Student: The target is an ASCH domain-containing protein from Lactobacillaceae: MDIRLDDELFEKISAGTKTVEVFLNDDQMKHFGVGDTLAIHRASNEDDYILTSAWSIKKCRSIAEVYQKFSEKAVGLSSKELARLYPAEKVKRHGLLAIKIKLLKPNYE

The starting binder is a nanobody: QVQLVESGGGSVQAGGSLRLSCAASGSTISGYFMGWYRQAPGKQRELVAAIASGGRAGYADFVKGRFTISRDNAKNTVYLQMNSLKPEDTAVYYCKAARFGDDGGYSTQYYWGQGTQVTVSS

Predicted starting complex, target first:
Amino acid sequence: MDIRLDDELFEKISAGTKTVEVFLNDDQMKHFGVGDTLAIHRASNEDDYILTSAWSIKKCRSIAEVYQKFSEKAVGLSSKELARLYPAEKVKRHGLLAIKIKLLKPNYE
Amino acid sequence: QVQLVESGGGSVQAGGSLRLSCAASGSTISGYFMGWYRQAPGKQRELVAAIASGGRAGYADFVKGRFTISRDNAKNTVYLQMNSLKPEDTAVYYCKAARFGDDGGYSTQYYWGQGTQVTVSS
Repeated sequence: MDIRLDDELFEKISAGTKTVEVFLNDDQMKHFGVGDTLAIHRASNEDDYILTSAWSIKKCRSIAEVYQKFSEKAVGLSSKELARLYPAEKVKRHGLLAIKIKLLKPNYE
Repeated sequence: QVQLVESGGGSVQAGGSLRLSCAASGSTISGYFMGWYRQAPGKQRELVAAIASGGRAGYADFVKGRFTISRDNAKNTVYLQMNSLKPEDTAVYYCKAARFGDDGGYSTQYYWGQGTQVTVSS
């Protein structure tokens, strides 16, 4: 699965401080499971990417539940910032997945 | 639309080498993020290698320097050079092309080949 992140969030993944990625639990995520690869691309340059693996997947009913399980540092976003990405009506409809990721070996340059 | 056709699979003894090719048609791959995946019987499909449009490559941990992904945009083809093959590398190998839409990844387009069988005997 391939996603783009804003440069600030991308750098937090690369630095190892952001270890949790959050998605809507919608139909696109229906087949995503533990052990699957998440390729994370820098939004300003899609050729700059990080390969990660999903280590755990937690279903959350709300943004508040995400932060009961994971720190803001681990998510890389405050509750307020995450709410801007996922409006309350979509969160109520679908719920959220909190995915703990592990970086695969750094890309060899 | 992109169509992908893998070739170069077959049977080889452990320690041997194979070169897989993924020929693309219908569109140029020059703007695509390309990858090789594999699936063994009863297992989930897993990433082997990926290569960005600019040629930057990445590998799954189990590759350990044995495989090399490359692309030739002029030939519209992606390659996987597989060296030091092991019986656990036995799988169907799939080529993937990916391209993002304008919506931050919500309309990512994926194209898959039909796969090529690789069998490594001890």

Where do they meet?

Tutor: Structures and binding effects here are all computed rather than measured. Numbering is sequential, not by an antibody scheme. The binder's CDR2 loop follows target Asp47 to Tyr49, and its Phe33 lies against target His41 and Tyr49. In CDR3, Lys96 forms a salt bridge with target Asp2, while Phe100 covers target Asp2, Ile3, Arg4, His41 and Glu46.

Student: What happens with F33E in CDR1 and Y106G in CDR3?

Tutor: The predicted effect is strongly negative. Binder Phe33 rested on target His41 and Tyr49, and binder Tyr106 made a backbone hydrogen bond to target Gln28. The variant cannot be placed reliably, so its contacts are unknown. Losing two aromatic rings may be the cause.

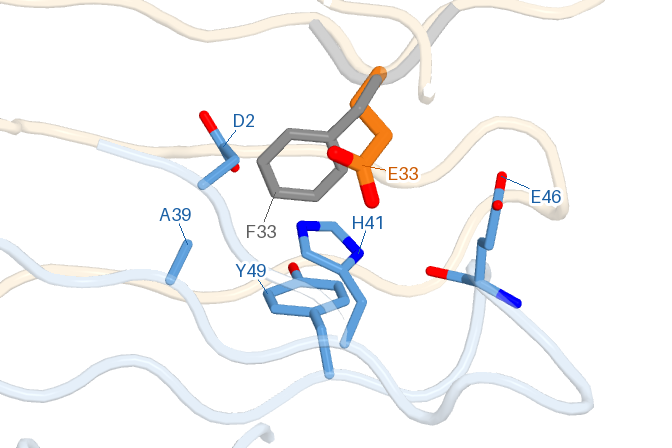
F33E, laid onto the earlier pose near target His41 and Tyr49, with the old side chain gray, the new one orange and target residues blue. In every panel, a dashed line is a polar contact in that particular model; the text goes by what most predictions agree on, which may be fewer bonds.

Student: And T108Y with Y110R, in CDR3?

Tutor: That pair is predicted to be highly deleterious. Binder Thr108 only grazed target Asp2, while binder Tyr110 hydrogen-bonded to it. Arginine might seem suited to that acid, but no dependable pose emerges to explain the result.

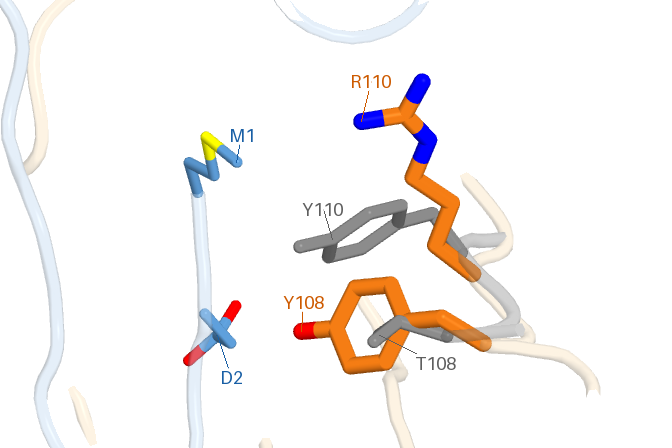
Y110R and T108Y, laid onto the earlier pose near target Met1 and Asp2.

Student: What about T28S in CDR1 and S53A in CDR2?

Tutor: They are predicted to be neutral. Binder position 28 has no stable target contact either way. Ala53 loses serine's side-chain hydrogen bond to target Asp47 but keeps the backbone one, suggesting the hydroxyl is dispensable.

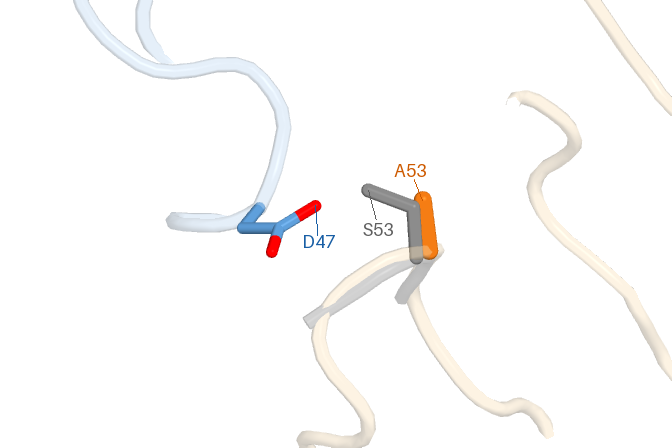
S53A beside target Asp47.

Student: How do G101D and D103T fare in CDR3?

Tutor: Again the predicted effect is neutral. The binder's Gly101 backbone bond to target Arg4 gives way to a glancing contact, with no salt bridge, and Thr103 loses aspartate's faint touch on that arginine. The starting design remains the running best.

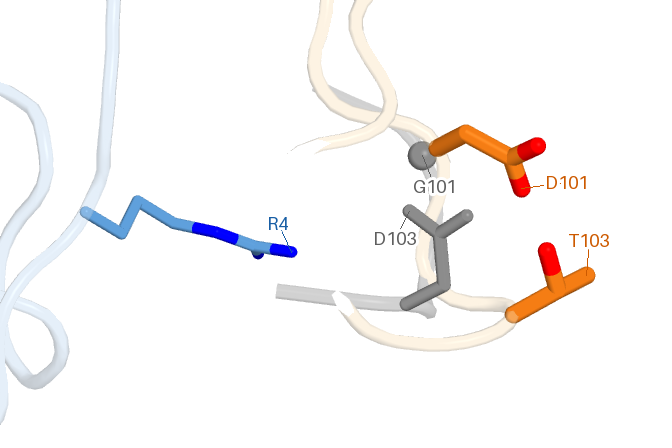
G101D and D103T near target Arg4.

Student: Next come A57P in CDR2 and S107P in CDR3.

Tutor: The predicted effect is large and positive, and both enter the running best. Binder position 57 still just brushes target Tyr49, but Pro107 rests against target Asp2, where serine had no lasting contact. The backbones of binder Asp103, Gly104 and Gly105 gain hydrogen bonds to target Arg4. Proline restricts backbone motion and may hold CDR3 in a suitable shape, though neither edit is tested alone.

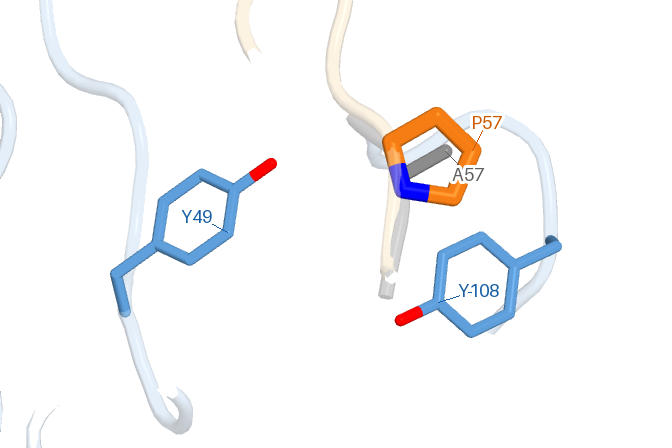
A57P near target Tyr49 and Tyr108.

Student: What of G58L in CDR2 with G104N in CDR3?

Tutor: They are predicted to be strongly deleterious, despite added contacts. Binder Leu58 keeps the backbone bond to target Tyr49 and presses against target Tyr49, Leu51 and Pro106. Binder Asn104 trades a backbone bond to target Arg4 for side-chain bonds to target Arg4 and Asp6. Perhaps one site needs glycine's small size or backbone freedom.

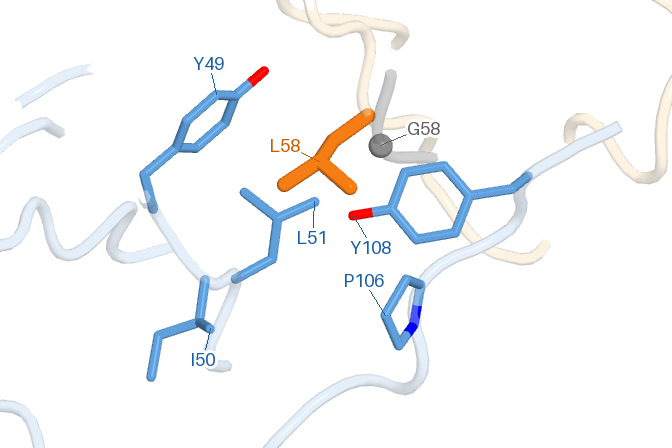
G58L near target Tyr49, Leu51 and Pro106.

Student: And D102S, G105L and Y106F, all in CDR3?

Tutor: Together they are predicted to be beneficial, and all three join the running best. Binder Leu105 keeps the backbone bond to target Arg4 and adds packing against target Ile3 and Phe23. Binder Phe106 retains tyrosine's contacts with target Met1, Ile3, Phe23 and Gln28 and also reaches Met29. Binder position 102 stays marginal. Better burial of this hydrophobic patch plausibly explains the gain.

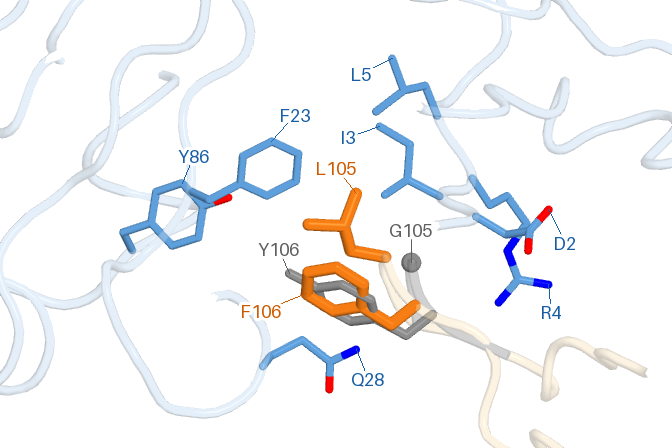
Y106F and G105L near target Ile3, Arg4, Phe23 and Gln28.

Student: Suppose G58D is combined with F100K and G104P.

Tutor: The predicted effect is sharply negative, and the pose becomes uncertain. Binder Gly58 and Gly104 made backbone bonds to target Tyr49 and Arg4 respectively, and binder Phe100 spanned the surface from target Asp2 to Glu46. Changing any of them could be responsible.

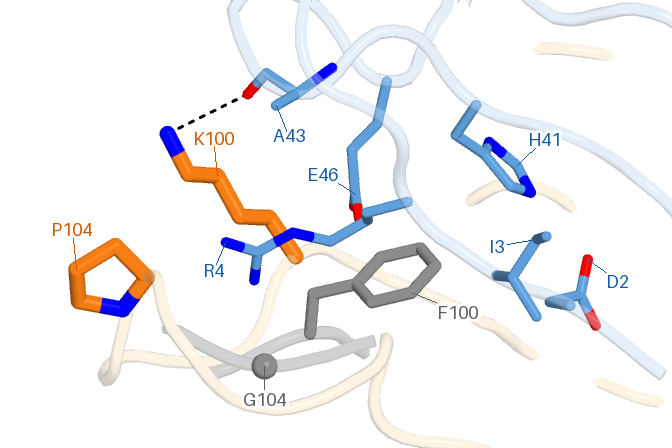
F100K and G104P near target Arg4, His41 and Glu46.

Student: How about F33R with A52P in CDR2?

Tutor: This is predicted to be deleterious. Binder Arg33 gains a salt bridge to target Asp2 and stays against His41 and Tyr49, while binder Pro52 keeps alanine's contacts with target Asp47 and Tyr49. However, binder Arg56 loses its salt bridge to target Asp48, and binder Pro57 loses a backbone bond it had formed to target Tyr49. CDR2 may have shifted.

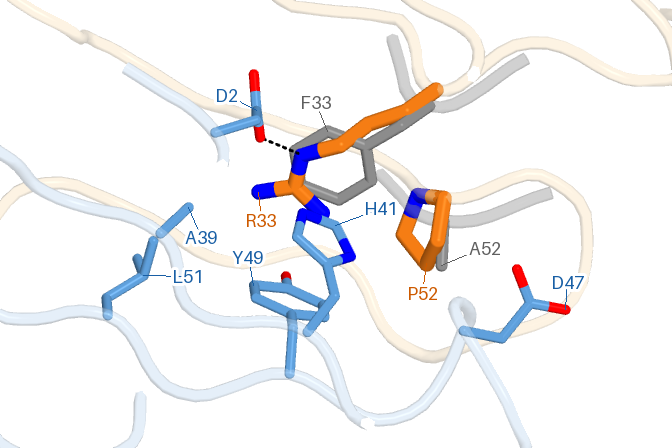
F33R and A52P near target Asp2, His41, Asp47 and Tyr49.

Student: What do P57D and G101K do?

Tutor: Their predicted effect is very negative. Binder Asp57 only skims target Tyr49, lacking the backbone bond. Binder positions 101 and 103 lose their backbone bonds to target Arg4, although binder Ser102 gains one. Lysine may sit poorly near that positive charge, but both loops are disturbed.

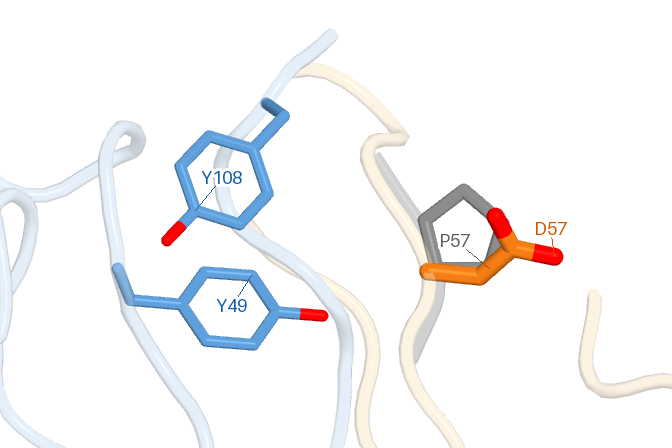
P57D near target Tyr49 and Tyr108.

Student: And F100H with L105P?

Tutor: The pair is predicted to be severely deleterious. Binder His100 loses target Ile3. Binder Pro105 keeps the backbone bond to target Arg4 but gives up leucine's packing against target Ile3 and Phe23. Reduced hydrophobic cover is a likely cost.

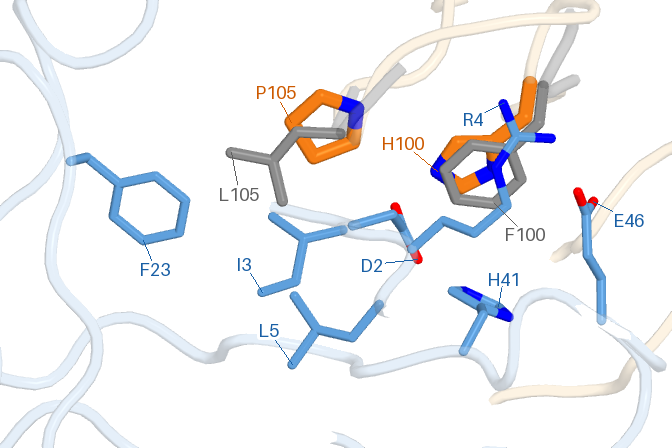
F100H and L105P near target Ile3, Arg4 and Phe23.

Student: What about I51S in CDR2 with a larger ring, F100W?

Tutor: The predicted effect is large and negative. Binder Trp100 touches the same target residues as phenylalanine. Binder Ser51 loses a faint contact with target Tyr49, and binder Pro57's backbone bond there disappears. Tryptophan may fit less well, or isoleucine may support CDR2 from within.

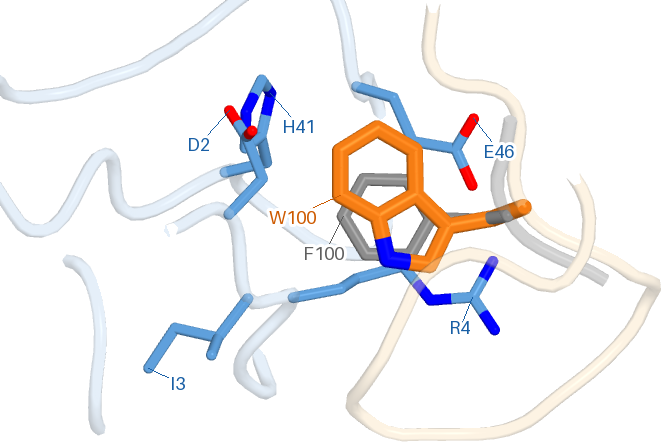
F100W near target Ile3, Arg4, His41 and Glu46.

Student: How do S53T and G54A compare?

Tutor: They are predicted to be neutral. Both binder positions keep their backbone bonds to target Asp47, and Thr53 adds a side-chain bond. This turn seems tolerant of small residues.

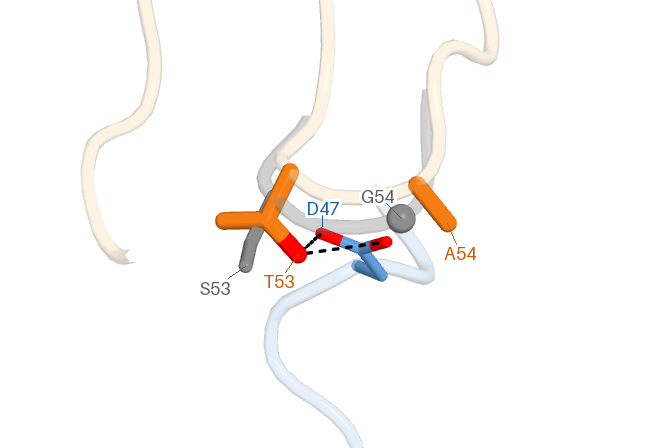
S53T and G54A beside target Asp47.

Student: And I51L with P107T?

Tutor: A strongly negative effect is predicted. Binder Leu51, like isoleucine, hardly meets target Tyr49. Binder Thr107 stays against target Asp2 and adds a backbone bond, yet binder Ser53, Pro57 and Asp103 lose backbone bonds to target Asp47, Tyr49 and Arg4 respectively. Either edit might alter loop shape.

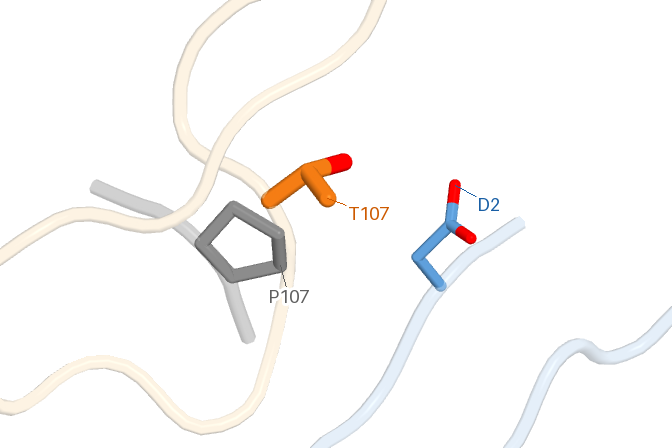
P107T beside target Asp2.

Student: What happens with A98F and F100L in CDR3?

Tutor: They are predicted to be highly deleterious. Binder Phe98 lies against target Asp2 and His41, where alanine only grazed Asp2. Binder Leu100 keeps target His41 and Glu46 but loses Asp2, Ile3 and Arg4, and binder Phe33 leaves target Tyr49. The new ring apparently cannot substitute for the old.

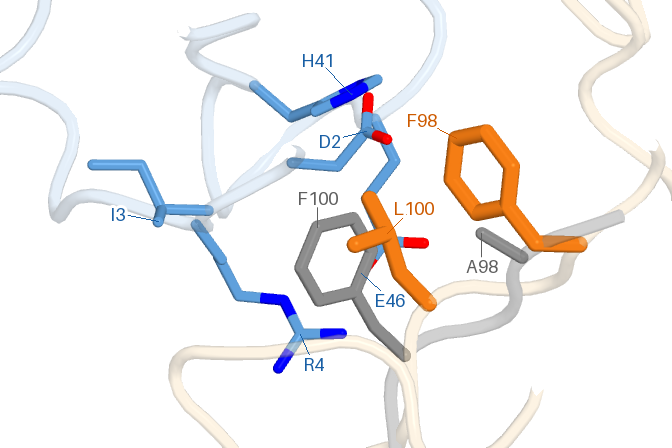
F100L and A98F near target Asp2, Arg4 and His41.

Student: What about F33H and S102W?

Tutor: The predicted effect is neutral. Binder His33 keeps target His41, loses Asp2, Ala39 and Tyr49, and hydrogen-bonds to Glu46, which may offset those losses and two lost CDR2 backbone bonds. Binder position 102 remains at the fringe of target Arg4.

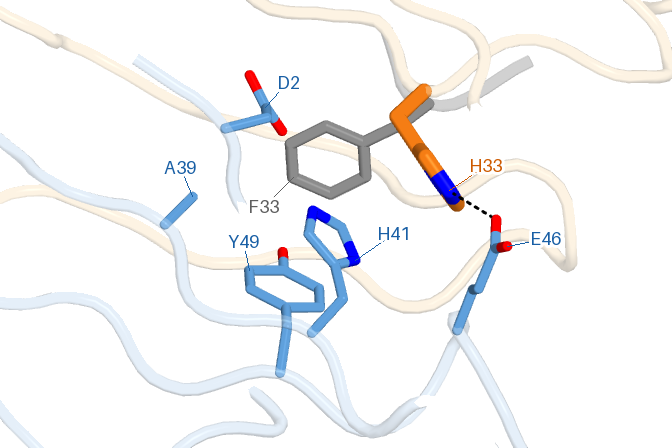
F33H near target His41, Glu46 and Tyr49.

Student: And Q109E with Y110E, in CDR3?

Tutor: The predicted effect is positive, and both join the running best. Binder Tyr110's hydrogen bond to the target Asp2 backbone is lost, and neither glutamate holds a target contact. The contacts do not explain this gain.

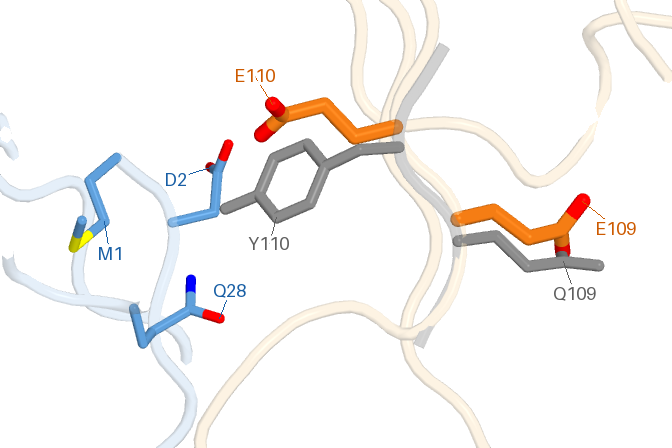
Y110E and Q109E with target Met1, Asp2 and Gln28.

Student: How do P57Y and L105Q fare?

Tutor: They are predicted to be deleterious. Binder Tyr57 grazes target Tyr49, as proline did, and also Tyr108. Binder Gln105 keeps leucine's contacts but puts a polar amide against target Ile3 and Phe23. That mismatch, or losing proline's rigidity, could be the cost.

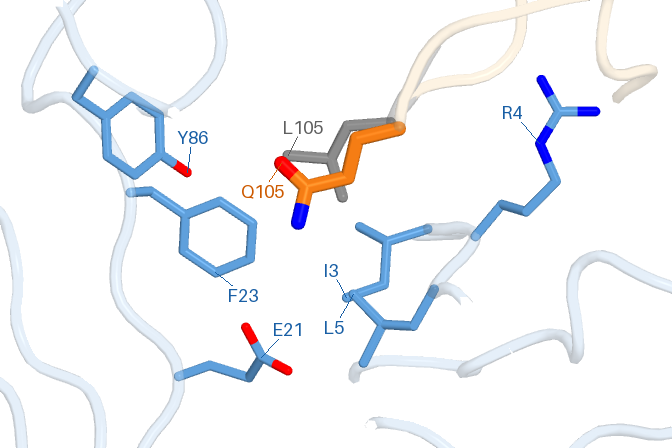
L105Q near target Ile3, Arg4 and Phe23.

Student: And A52V with F100H?

Tutor: Here the predicted effect is strongly negative. Binder Val52 keeps alanine's contacts with target Asp47 and Tyr49, while binder His100 loses target His41. Valine may crowd its site, or histidine may cover less well than phenylalanine.

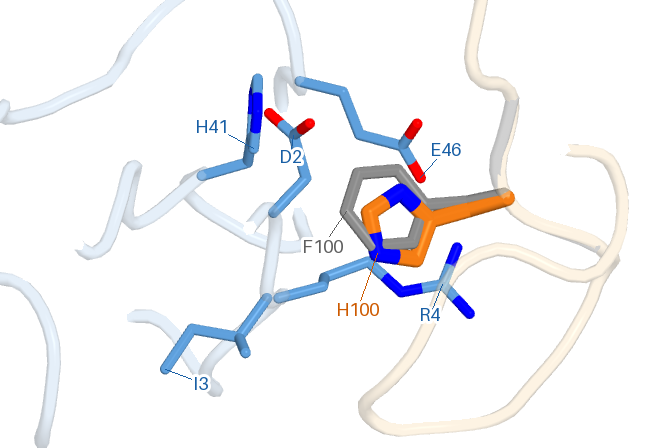
F100H near target Ile3, Arg4, His41 and Glu46.

Student: Which design is best overall?

Tutor: The one carrying A57P, D102S, G105L, Y106F, S107P, Q109E and Y110E. It is predicted to bind far better than the start, with a confidently modelled interface.

Its sequence is: QVQLVESGGGSVQAGGSLRLSCAASGSTISGYFMGWYRQAPGKQRELVAAIASGGRPGYADFVKGRFTISRDNAKNTVYLQMNSLKPEDTAVYYCKAARFGSDGLFPTEEYWGQGTQVTVSS

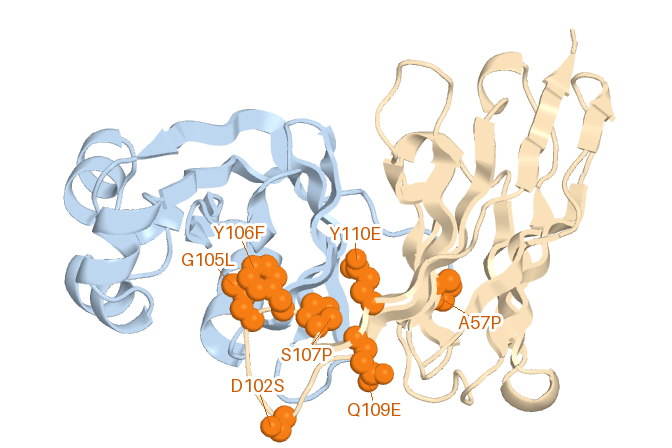
The whole final complex, target pale blue and binder pale orange, with side chains that differ from the start as orange spheres.

Student: So what does this target want from a binder?

Tutor: The predictions favor backbone hydrogen bonds from CDR2 to target Asp47 and Tyr49 and from CDR3 to target Arg4, with prolines at binder 57 and 107 perhaps steadying those loops. They favor hydrophobic side chains at binder 105 and 106 over target Ile3 and Phe23, and phenylalanine at binder 100 across target Arg4 and His41. Binder Arg56 and Lys96 pair with target Asp48 and Asp2. Phenylalanine or histidine suits binder 33, small residues suit 53 and 54, and glutamates at 109 and 110 are favored for unclear reasons.

They disfavor charged residues at binder 33 and replacing binder Ile51, Ala52, Gly58, Phe100 or Gly104. Those edits always came with others, so individual blame is uncertain, but added contacts alone do not ensure better predicted binding.